# Designing a nanobody against nucleoside 2-deoxyribosyltransferase

The target is a nucleoside 2-deoxyribosyltransferase from Flavobacteriaceae.

Target sequence: MILKGFKEKSNKKYINKCTKSRVLVSNNAVIKTIGVLVDSQQFSDLEWINQLAKSLKVNANNLKILSLFNNKKEGIALFGNTFSEKDLGWKGHLKSQTAKDFIAINFDLLINLYETDALALQLVTAATNAQFKVGIYNARQDINDLIIETKLVDKSIFKTELIKYLNILNKISNE

Starting nanobody: EVQLVESGGGLVQAGGSLRLSCVASGINIRYRLLAWYRQPPGNERDWVATILRRILQYADSVKGRFTVSRDNAKNTLYLQMNSLEPEDTATYYCWDAKDEIWGQGTLVTVSS

This is the structural model for those sequences.
């Protein structure tokens, strides 16, 4: 219990370090690569994610999905790339190579499709190299650039609002 | 109730400077996509600048002359306008993307 508390504190401190060290990027680059971070207990609609990327005119090969999957007994991993809370080490270390590979990708857009306060998801959100980070309902403000206050049950509204904001920011290809 | 109120407009000579303010109520501007637009006399509204967190974008016609910023404690968005030209004459509007709310505008007149 006490060691778990110190471990969580060390990871929360690492998250704060990530947010403070993040460099402001003032560019109008069109989105070509998308990362999506989900909690498999809350969201399993892979086809919806594929359709969203298509709406943003992003090639399927440039879409990567990472899923938090903590409990093998409660289902099948519907997303190929998974990690768990047990993969959290100390001071922001991740034991999962899958999660490390995801974080190292320089995404143009990271979409954080989770409503939970899971430290593992917040850490990956903060540590991921992305130019623009978008969260949903209940998202942590300081680790995202834009929060669209929609619940996962209202994902069609999220899509409409996301497209609106990306158009305003000139991040969607006209062709 | 979301409200945006612009102020700071007026008459200024070419080459001069003005700072416009947009005071917001009913929202927290820190996390909002906010923009400045302007409407020259007899013309449509043109986009000027956008701010979202630390992301800043400017129309080509104002780059290097105008700076958008905000004061989160005062819940106020600013537009610093330097090296003003007669072509900058317009009514300037603040806009909130989430609620699609406009301010009432503040007139800027730049004399040659």
């Amino acid at each position: 219990m006490i060691l778990k508390g110190f471990k969580e504190k060390s990871n929360k401190k690492y998250i704060n370090k990530c947010t403070k060290s993040r460099v402001l990027v003032s560019n109008n680059a069109v989105i070509k690569t998308i990362g999506v971070l989900v909690d498999s207990q809350q969201f399993s609609d892979l086809e919806w994610i594929n359709q969203l990327a298509k709406s943003l005119k992003v090639n399927a090969n440039n879409l990567k999905i990472l899923s938090l999957f903590n409990n093998k007994k409660e289902g099948i991993a519907l997303f190929g790339n998974t990690f768990s809370e047990k993969d959290l080490g100390w001071k922001g270390h991740l034991k999962s190579q899958t999660a490390k590979d995801f974080i190292a990708i320089n995404f143009d857009l990271l979409i954080n499709l989770y409503e939970t306060d899971a430290l593992a998801l917040q850490l990956v959100t903060a540590a991921t190299n992305a130019q623009f980070k978008v969260g949903i309902y209940n998202a942590r403000q300081d680790i995202n650039d834009l929060i669209i206050e929609t619940k996962l049950v209202d994902k069609s509204i999220f899509k409409t609002e996301l497209i609106k904001y990306l158009n305003i920011l000139n991040k969607i290809s006209n062709e | 109730e979301v409200q945006l109120v612009e102020s700071g407009g007026g008459l200024v000579q070419a080459g001069g400077s003005l700072r416009l303010s947009c005071v917001a109520s009913g929202i927290n501007i820190r996390y909002r996509l906010l923009a400045w637009y302007r409407q020259p006399p007899g013309n449509e509204r043109d986009w000027v600048a956008t701010i979202l967190r630390r992301i800043l974008q400017y129309a080509d016609s104002v780059k290097g002359r105008f700076t958008v910023s905000r004061d989160n404690a005062k819940n106020t968005l600013y537009l610093q306008m330097n090296s003003l030209e007669p072509e900058d004459t317009a009514t300037y509007y603040c806009w909130d993307a989430k609620d699609e709310i406009w301010g009432q505008g503040t007139l800027v007149t730049v004399s040659s």

The site on the target spans a helix (K164, Y165, I168, L169), strand residues F132 and L146, and loops around L24 and from Q141 to D145. Numbering runs sequentially along each chain, without an antibody scheme. All structures and outcomes here are computed, and none has been measured in an experiment. Each round modifies the working design, the best one so far.

## The binder's loops across the site

Binder Y31, in CDR1, rests on target Q141, while binder K98, in CDR3, grazes target K164 and Y165. What follows from Y to L at position 31 with K to S at position 98?

The pair comes out behind in the prediction and is dropped. L31 still meets target Q141, and S98 hydrogen-bonds to target Y165, so the contacts do not explain the decline.

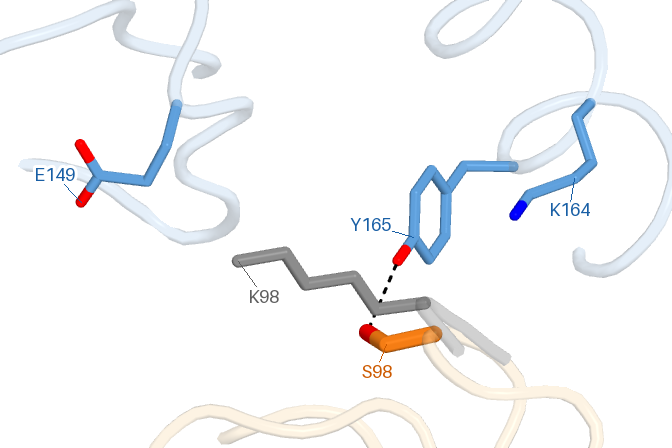
K to S at position 98 near target E149, K164 and Y165, with the old side chain gray, the new one orange and target residues blue. Throughout, dashed lines are the polar contacts of just the one model drawn; the discussion ignores those that don't recur across predictions.

Binder L33 lies against target Y165, I168 and L169, and binder R54 against target L24. How do L to I at position 33 and R to L at position 54 fare?

Predicted affinity falls, so neither is kept. L54 spreads along target R22 to L24 and pairs its backbone with V25, but I33 loses target I168 and binder L52 leaves target L146. The lost packing may outweigh the new loop contacts.

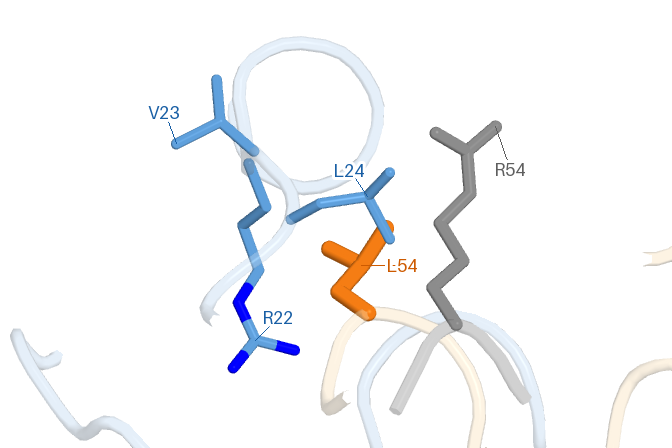
R to L at position 54, with target R22, V23 and L24.

In CDR2, T50 only brushes target L169, and I55 leans on target F132. What happens with T to W at position 50 and I to P at position 55?

The variant comes out far behind in the prediction and is discarded. It cannot be placed reliably on the target. The tryptophan may crowd the interface, or the proline may distort the loop.

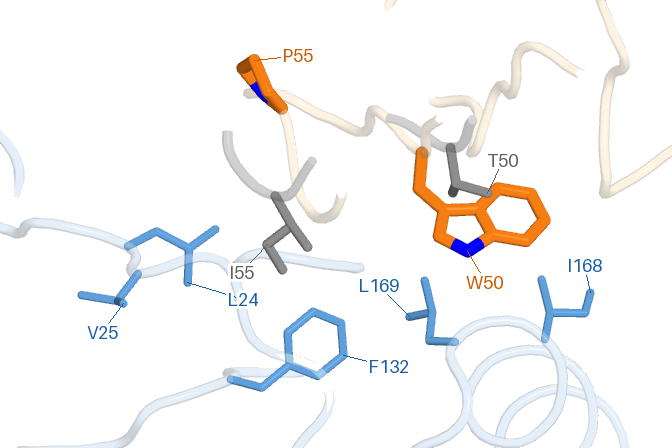
T to W at position 50 and I to P at position 55, with target F132, I168 and L169.

With binder R54 on target L24 and binder I55 on target F132, what do R to F at position 54 and I to E at position 55 do?

They are expected to reduce affinity greatly, and the starting design stays. F54 lines target R22 to L24 and bonds to the V25 backbone, while E55 leaves target F132 for N27 and a salt bridge with K171. A charge pair is probably a poor replacement for hydrophobic packing on F132.

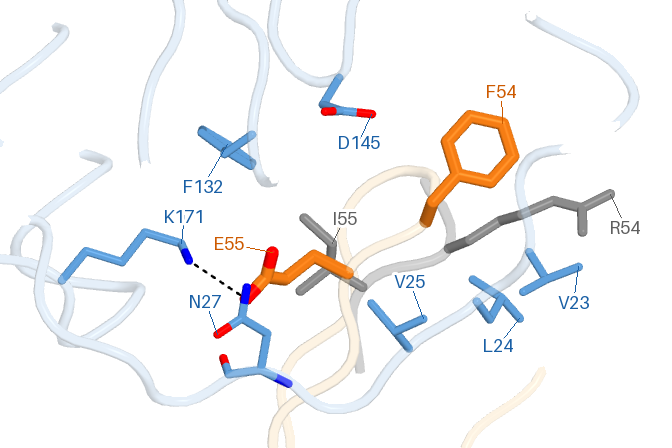
R to F at position 54 and I to E at position 55, with target L24, N27, F132 and K171.

## The target's Q141 loop and its neighbors

Binder Y31 touches target Q141, and binder R53 hydrogen-bonds to the target backbone at Q141 and N144 while resting on D145. What comes of Y to W at position 31 with R to I at position 53?

Predicted affinity holds about level, and the pair is not adopted. W31 adds a hydrogen bond to target Q141, I53 keeps only target D145, and binder R54 gains a backbone bond to target V25. Gains and losses may cancel.

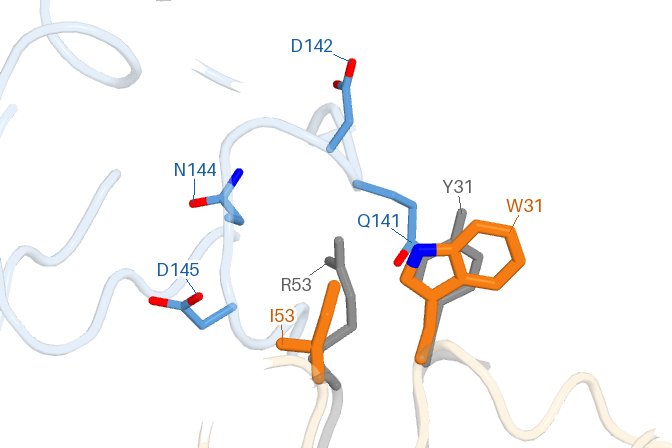
Y to W at position 31 and R to I at position 53, with target Q141, N144 and D145.

Starting from those same contacts of Y31 and R53 with the target's Q141 loop, what about Y to V at position 31 and R to Y at position 53?

This pair comes out ahead in the prediction and enters the working design. Both new residues touch target Q141, binder R54 bonds to the backbone of target T19, and binder I55 reaches target D145. The loops may settle together more comfortably, though neither substitution can be credited alone.

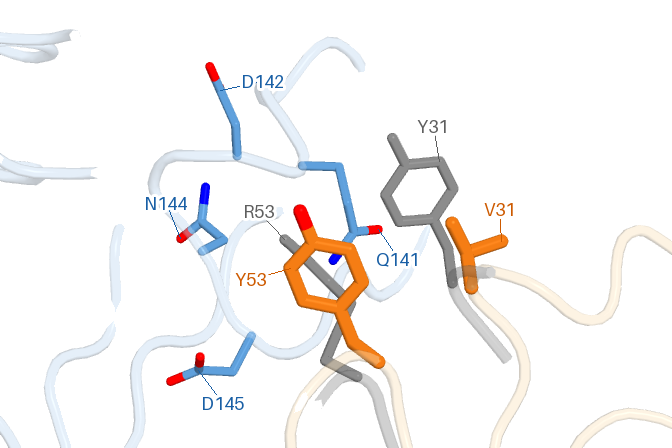
Y to V at position 31 and R to Y at position 53, with target Q141, N144 and D145.

Binder R54 now contacts target T19 and L24, close to the similarly charged R22. Binder I55 touches target F132 and D145, and the backbone of binder A97 bonds to target K164. What results from R to P at position 54, I to W at position 55 and A to Y at position 97?

Predicted affinity rises, and all three are carried forward. In a shifted pose, P54 sits on target L24 and F132 with a backbone bond to S26. W55 nestles among target I31, F132, L166, L169 and K171, and Y97 covers target Y165 and I168. Broader hydrophobic burial and the removal of a positive charge near R22 may both contribute.

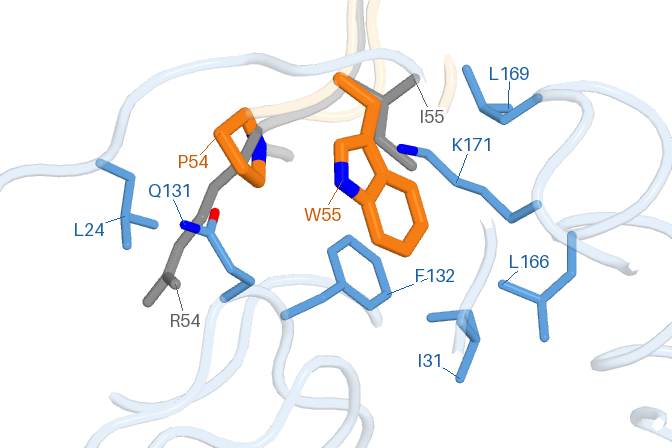
I to W at position 55 and R to P at position 54, with target L24, I31, F132 and L169 and the old binder laid onto the new pose.

In this pose, binder N28 hydrogen-bonds to target Q141. Binder R30 bonds to the target backbone at Q141, D142 and N144 but lies near the positive R22, and binder Y97 covers the helix. How do N to T at position 28, R to E at position 30 and Y to A at position 97 fare?

Predicted affinity falls steeply, and the set is rejected. No trustworthy pose emerges. Stripping loop hydrogen bonds and helix packing together plausibly leaves too little to anchor the binder.

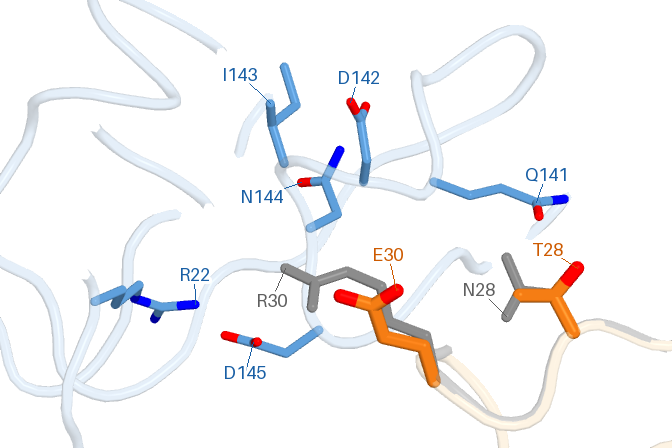
R to E at position 30 and N to T at position 28, laid onto the earlier pose beside target R22 and Q141 to D145.

## CDR2 and the surface around target F132 and L169

Binder T50 has no lasting contact with the target. What does T to Y at position 50 do?

It is expected to enhance affinity and joins the working design. Y50 reaches target I168, probably filling space that threonine leaves open. Binder R30 also gains a salt bridge with target D145, and binder Q57 settles against target N170. The earlier tryptophan here came with P55, so its own effect remains unknown.

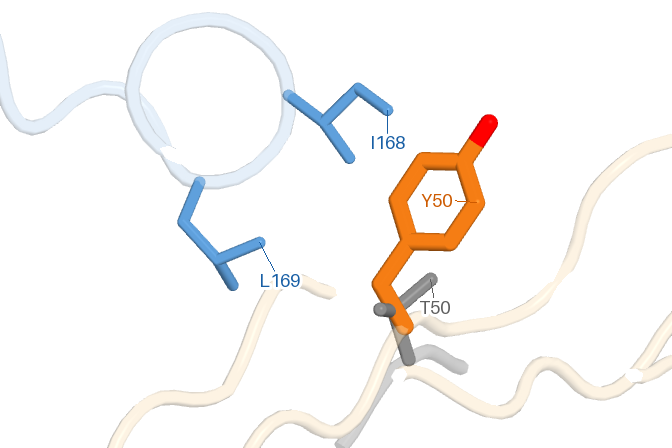
T to Y at position 50, with target I168 and L169.

Binder R30 grips the target's Q141 loop, binder P54 sits on target L24 and F132, and binder L56 skims target S26, N28 and L169. What follows from R to Y at position 30, P to I at position 54 and L to F at position 56?

The trio comes out far behind in the prediction and is dropped. Y30 and F56 hardly reach the target, I54 loses target F132, and binder N28 and V31 leave target Q141. Losing the arginine's hydrogen bonds and salt bridge is a likely contributor.

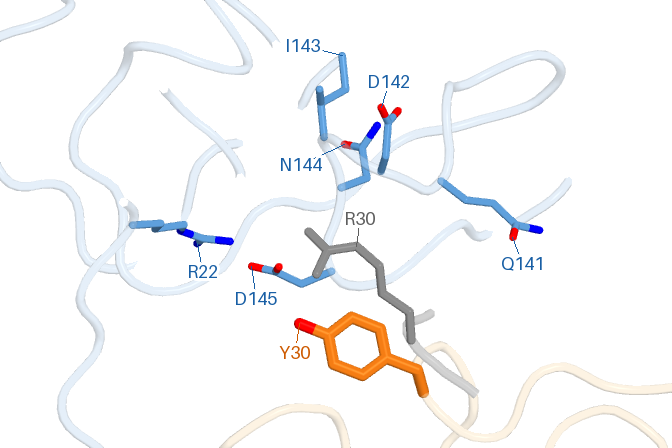
R to Y at position 30, with target R22 and Q141 to D145.

Binder L52 contacts target F132, L146 and L169. What is the effect of L to S at position 52?

Predicted affinity is essentially unchanged, and L52 stays. S52 loses target L146, but binder V31 gains a backbone bond with target I147, and binder W55 and K98 reach target Q131 and E149, respectively. These additions may compensate for the smaller side chain.

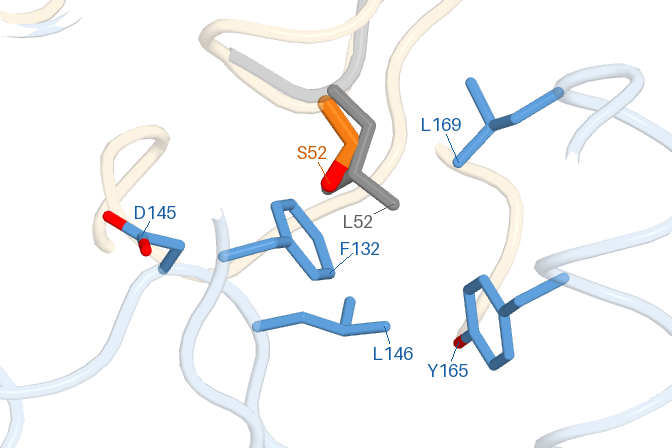
L to S at position 52, with target F132, L146 and L169.

Binder W55 lies among target I31, F132, L166, L169 and K171. How does W to L at position 55 turn out?

Predicted affinity falls sharply, so W55 remains. Leucine keeps target F132, L169 and K171 but misses I31 and L166. It appears too small to fill this hydrophobic pocket.

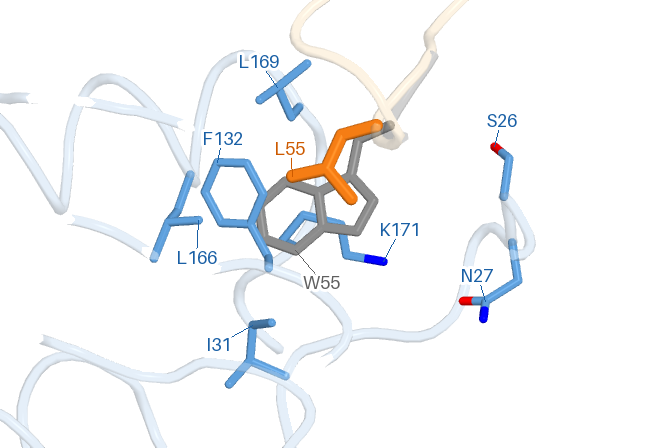
W to L at position 55, with target I31, F132, L166 and L169.

Binder Q57 rests on target L169 and N170, hydrogen-bonding to N170 and the L169 backbone. What does Q to N at position 57 change?

The two designs come out about even in the prediction, and Q57 is retained. N57 still touches target L169 and bonds to N170, while its backbone partner becomes target I168. The shorter amide seems able to do similar work.

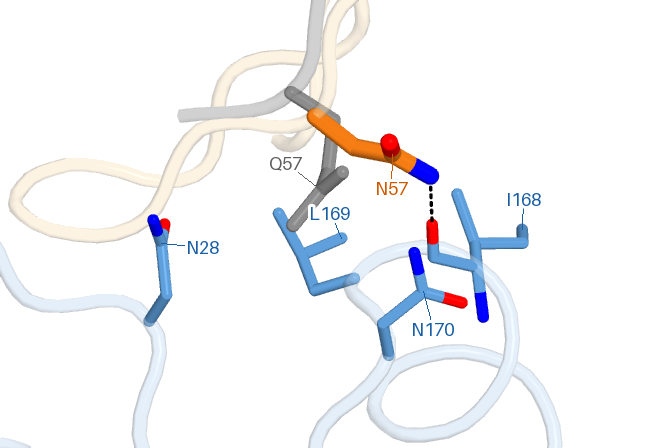
Q to N at position 57, with target I168, L169 and N170.

Binder P54 meets target L24, S26 and F132, whereas binder L56 makes only glancing contact. What happens with P to W at position 54 and L to Y at position 56?

The pair is expected to reduce affinity severely and is set aside. Its placement on the target is uncertain. The large rings may not fit, or the loop may lose a shape that proline supports.

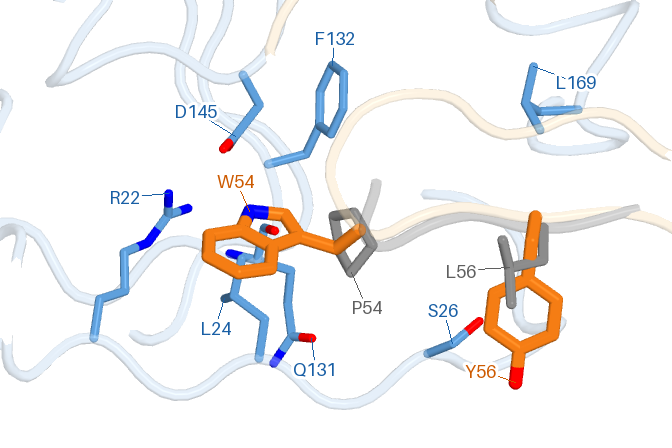
P to W at position 54 and L to Y at position 56, laid onto the earlier pose near target L24, S26 and F132.

## The target helix and its surroundings

Binder L33 touches target Y165, I168 and L169, binder L52 touches target F132, L146 and L169, and binder Y97 covers target Y165 and I168. What comes of L to Y at position 33, L to V at position 52 and Y to W at position 97?

In the prediction this variant comes out far behind, leaving the working design unchanged. V52 keeps the same partners and W97 adds target K164, but Y33 loses target I168. Since position 52 tolerates serine, suspicion falls on the larger rings.

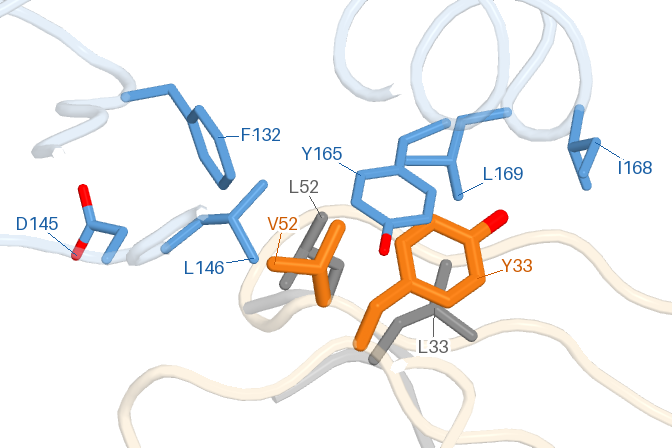
L to V at position 52 and L to Y at position 33, with target F132, Y165, I168 and L169.

What if binder L33, on target Y165, I168 and L169, changes alone, as L to Q at position 33?

Predicted affinity falls a long way, and leucine is kept. Q33 holds target Y165 and I168 but loses L169. A polar amide probably suits this hydrophobic face poorly. Shape seems to matter too, since isoleucine and tyrosine also miss part of it.

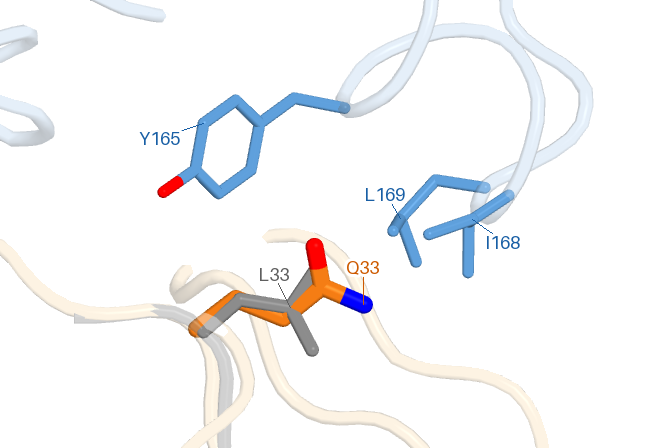
L to Q at position 33, with target Y165, I168 and L169.

Binder R30 bonds to the target's Q141 loop and pairs with D145, while binder W55 spans from target I31 to the helix. How do R to E at position 30 and W to I at position 55 fare?

Together they are expected to reduce affinity greatly, and neither is adopted. E30 merely grazes target D145, which may repel it. I55 misses target I31 and L166, and binder L33 slips off target L169. Either substitution could be responsible.

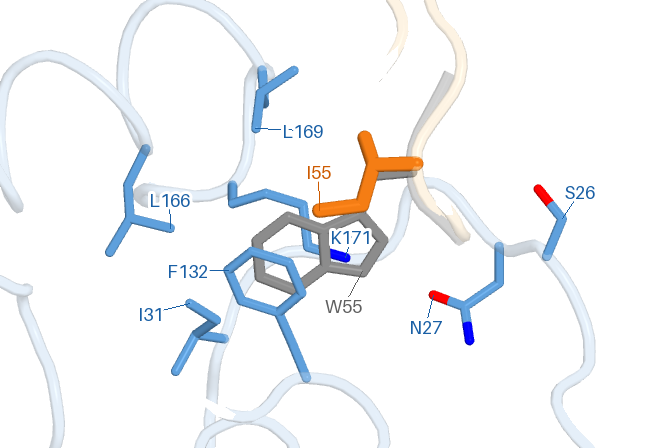
W to I at position 55 in the paired variant, with target I31, F132, L166 and L169.

With binder W55 in that same pocket and R30 left in place, what does W to I at position 55 do alone?

It too comes out far behind in the prediction and is dropped. I55 again misses target I31 and L166, and binder L33 again loses target L169. This substitution suffices for a large loss, probably by underfilling the pocket, so the separate cost of E30 stays unknown.

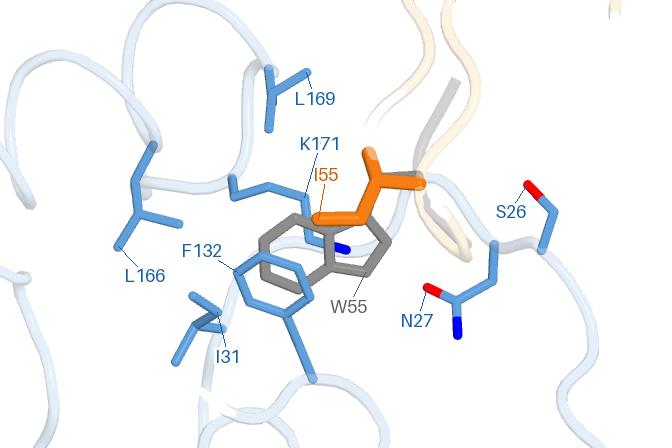
W to I at position 55 alone, with target I31, F132, L166 and L169.

## What the target wants from a binder

The best design carries V31, Y50, Y53, P54, W55 and Y97. It comes out far ahead of the start in the prediction, with a confidently modelled interface.

Final sequence: EVQLVESGGGLVQAGGSLRLSCVASGINIRVRLLAWYRQPPGNERDWVAYILYPWLQYADSVKGRFTVSRDNAKNTLYLQMNSLEPEDTATYYCWDYKDEIWGQGTLVTVSS

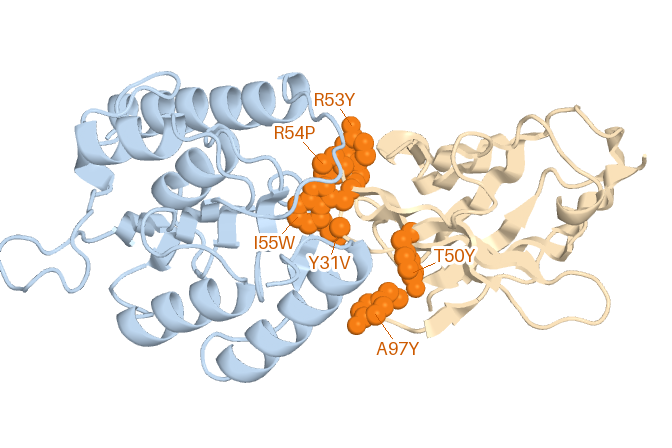
The whole final complex, with the target pale blue, the binder pale orange and side chains that differ from the start as orange spheres.

The predictions favor well-fitted hydrophobic cover of the target helix and F132. Single substitutions give the clearest evidence: tryptophan at binder position 55 reaches target I31 and L166, leucine at 33 spans target Y165, I168 and L169, and tyrosine at 50 meets target I168.

Binder V31, Y53, P54 and Y97 are favored only as members of groups. Binder R30 appears to anchor the target's Q141 loop through hydrogen bonds and a salt bridge, although it is never changed alone. Binder position 52 tolerates serine, and 57 accepts either amide.

The predictions argue against smaller aliphatic residues at binder position 55 and glutamine at 33. Less certainly, they disfavor glutamate or proline at 55, replacing R30, and bulky residues at 54 and 56 together.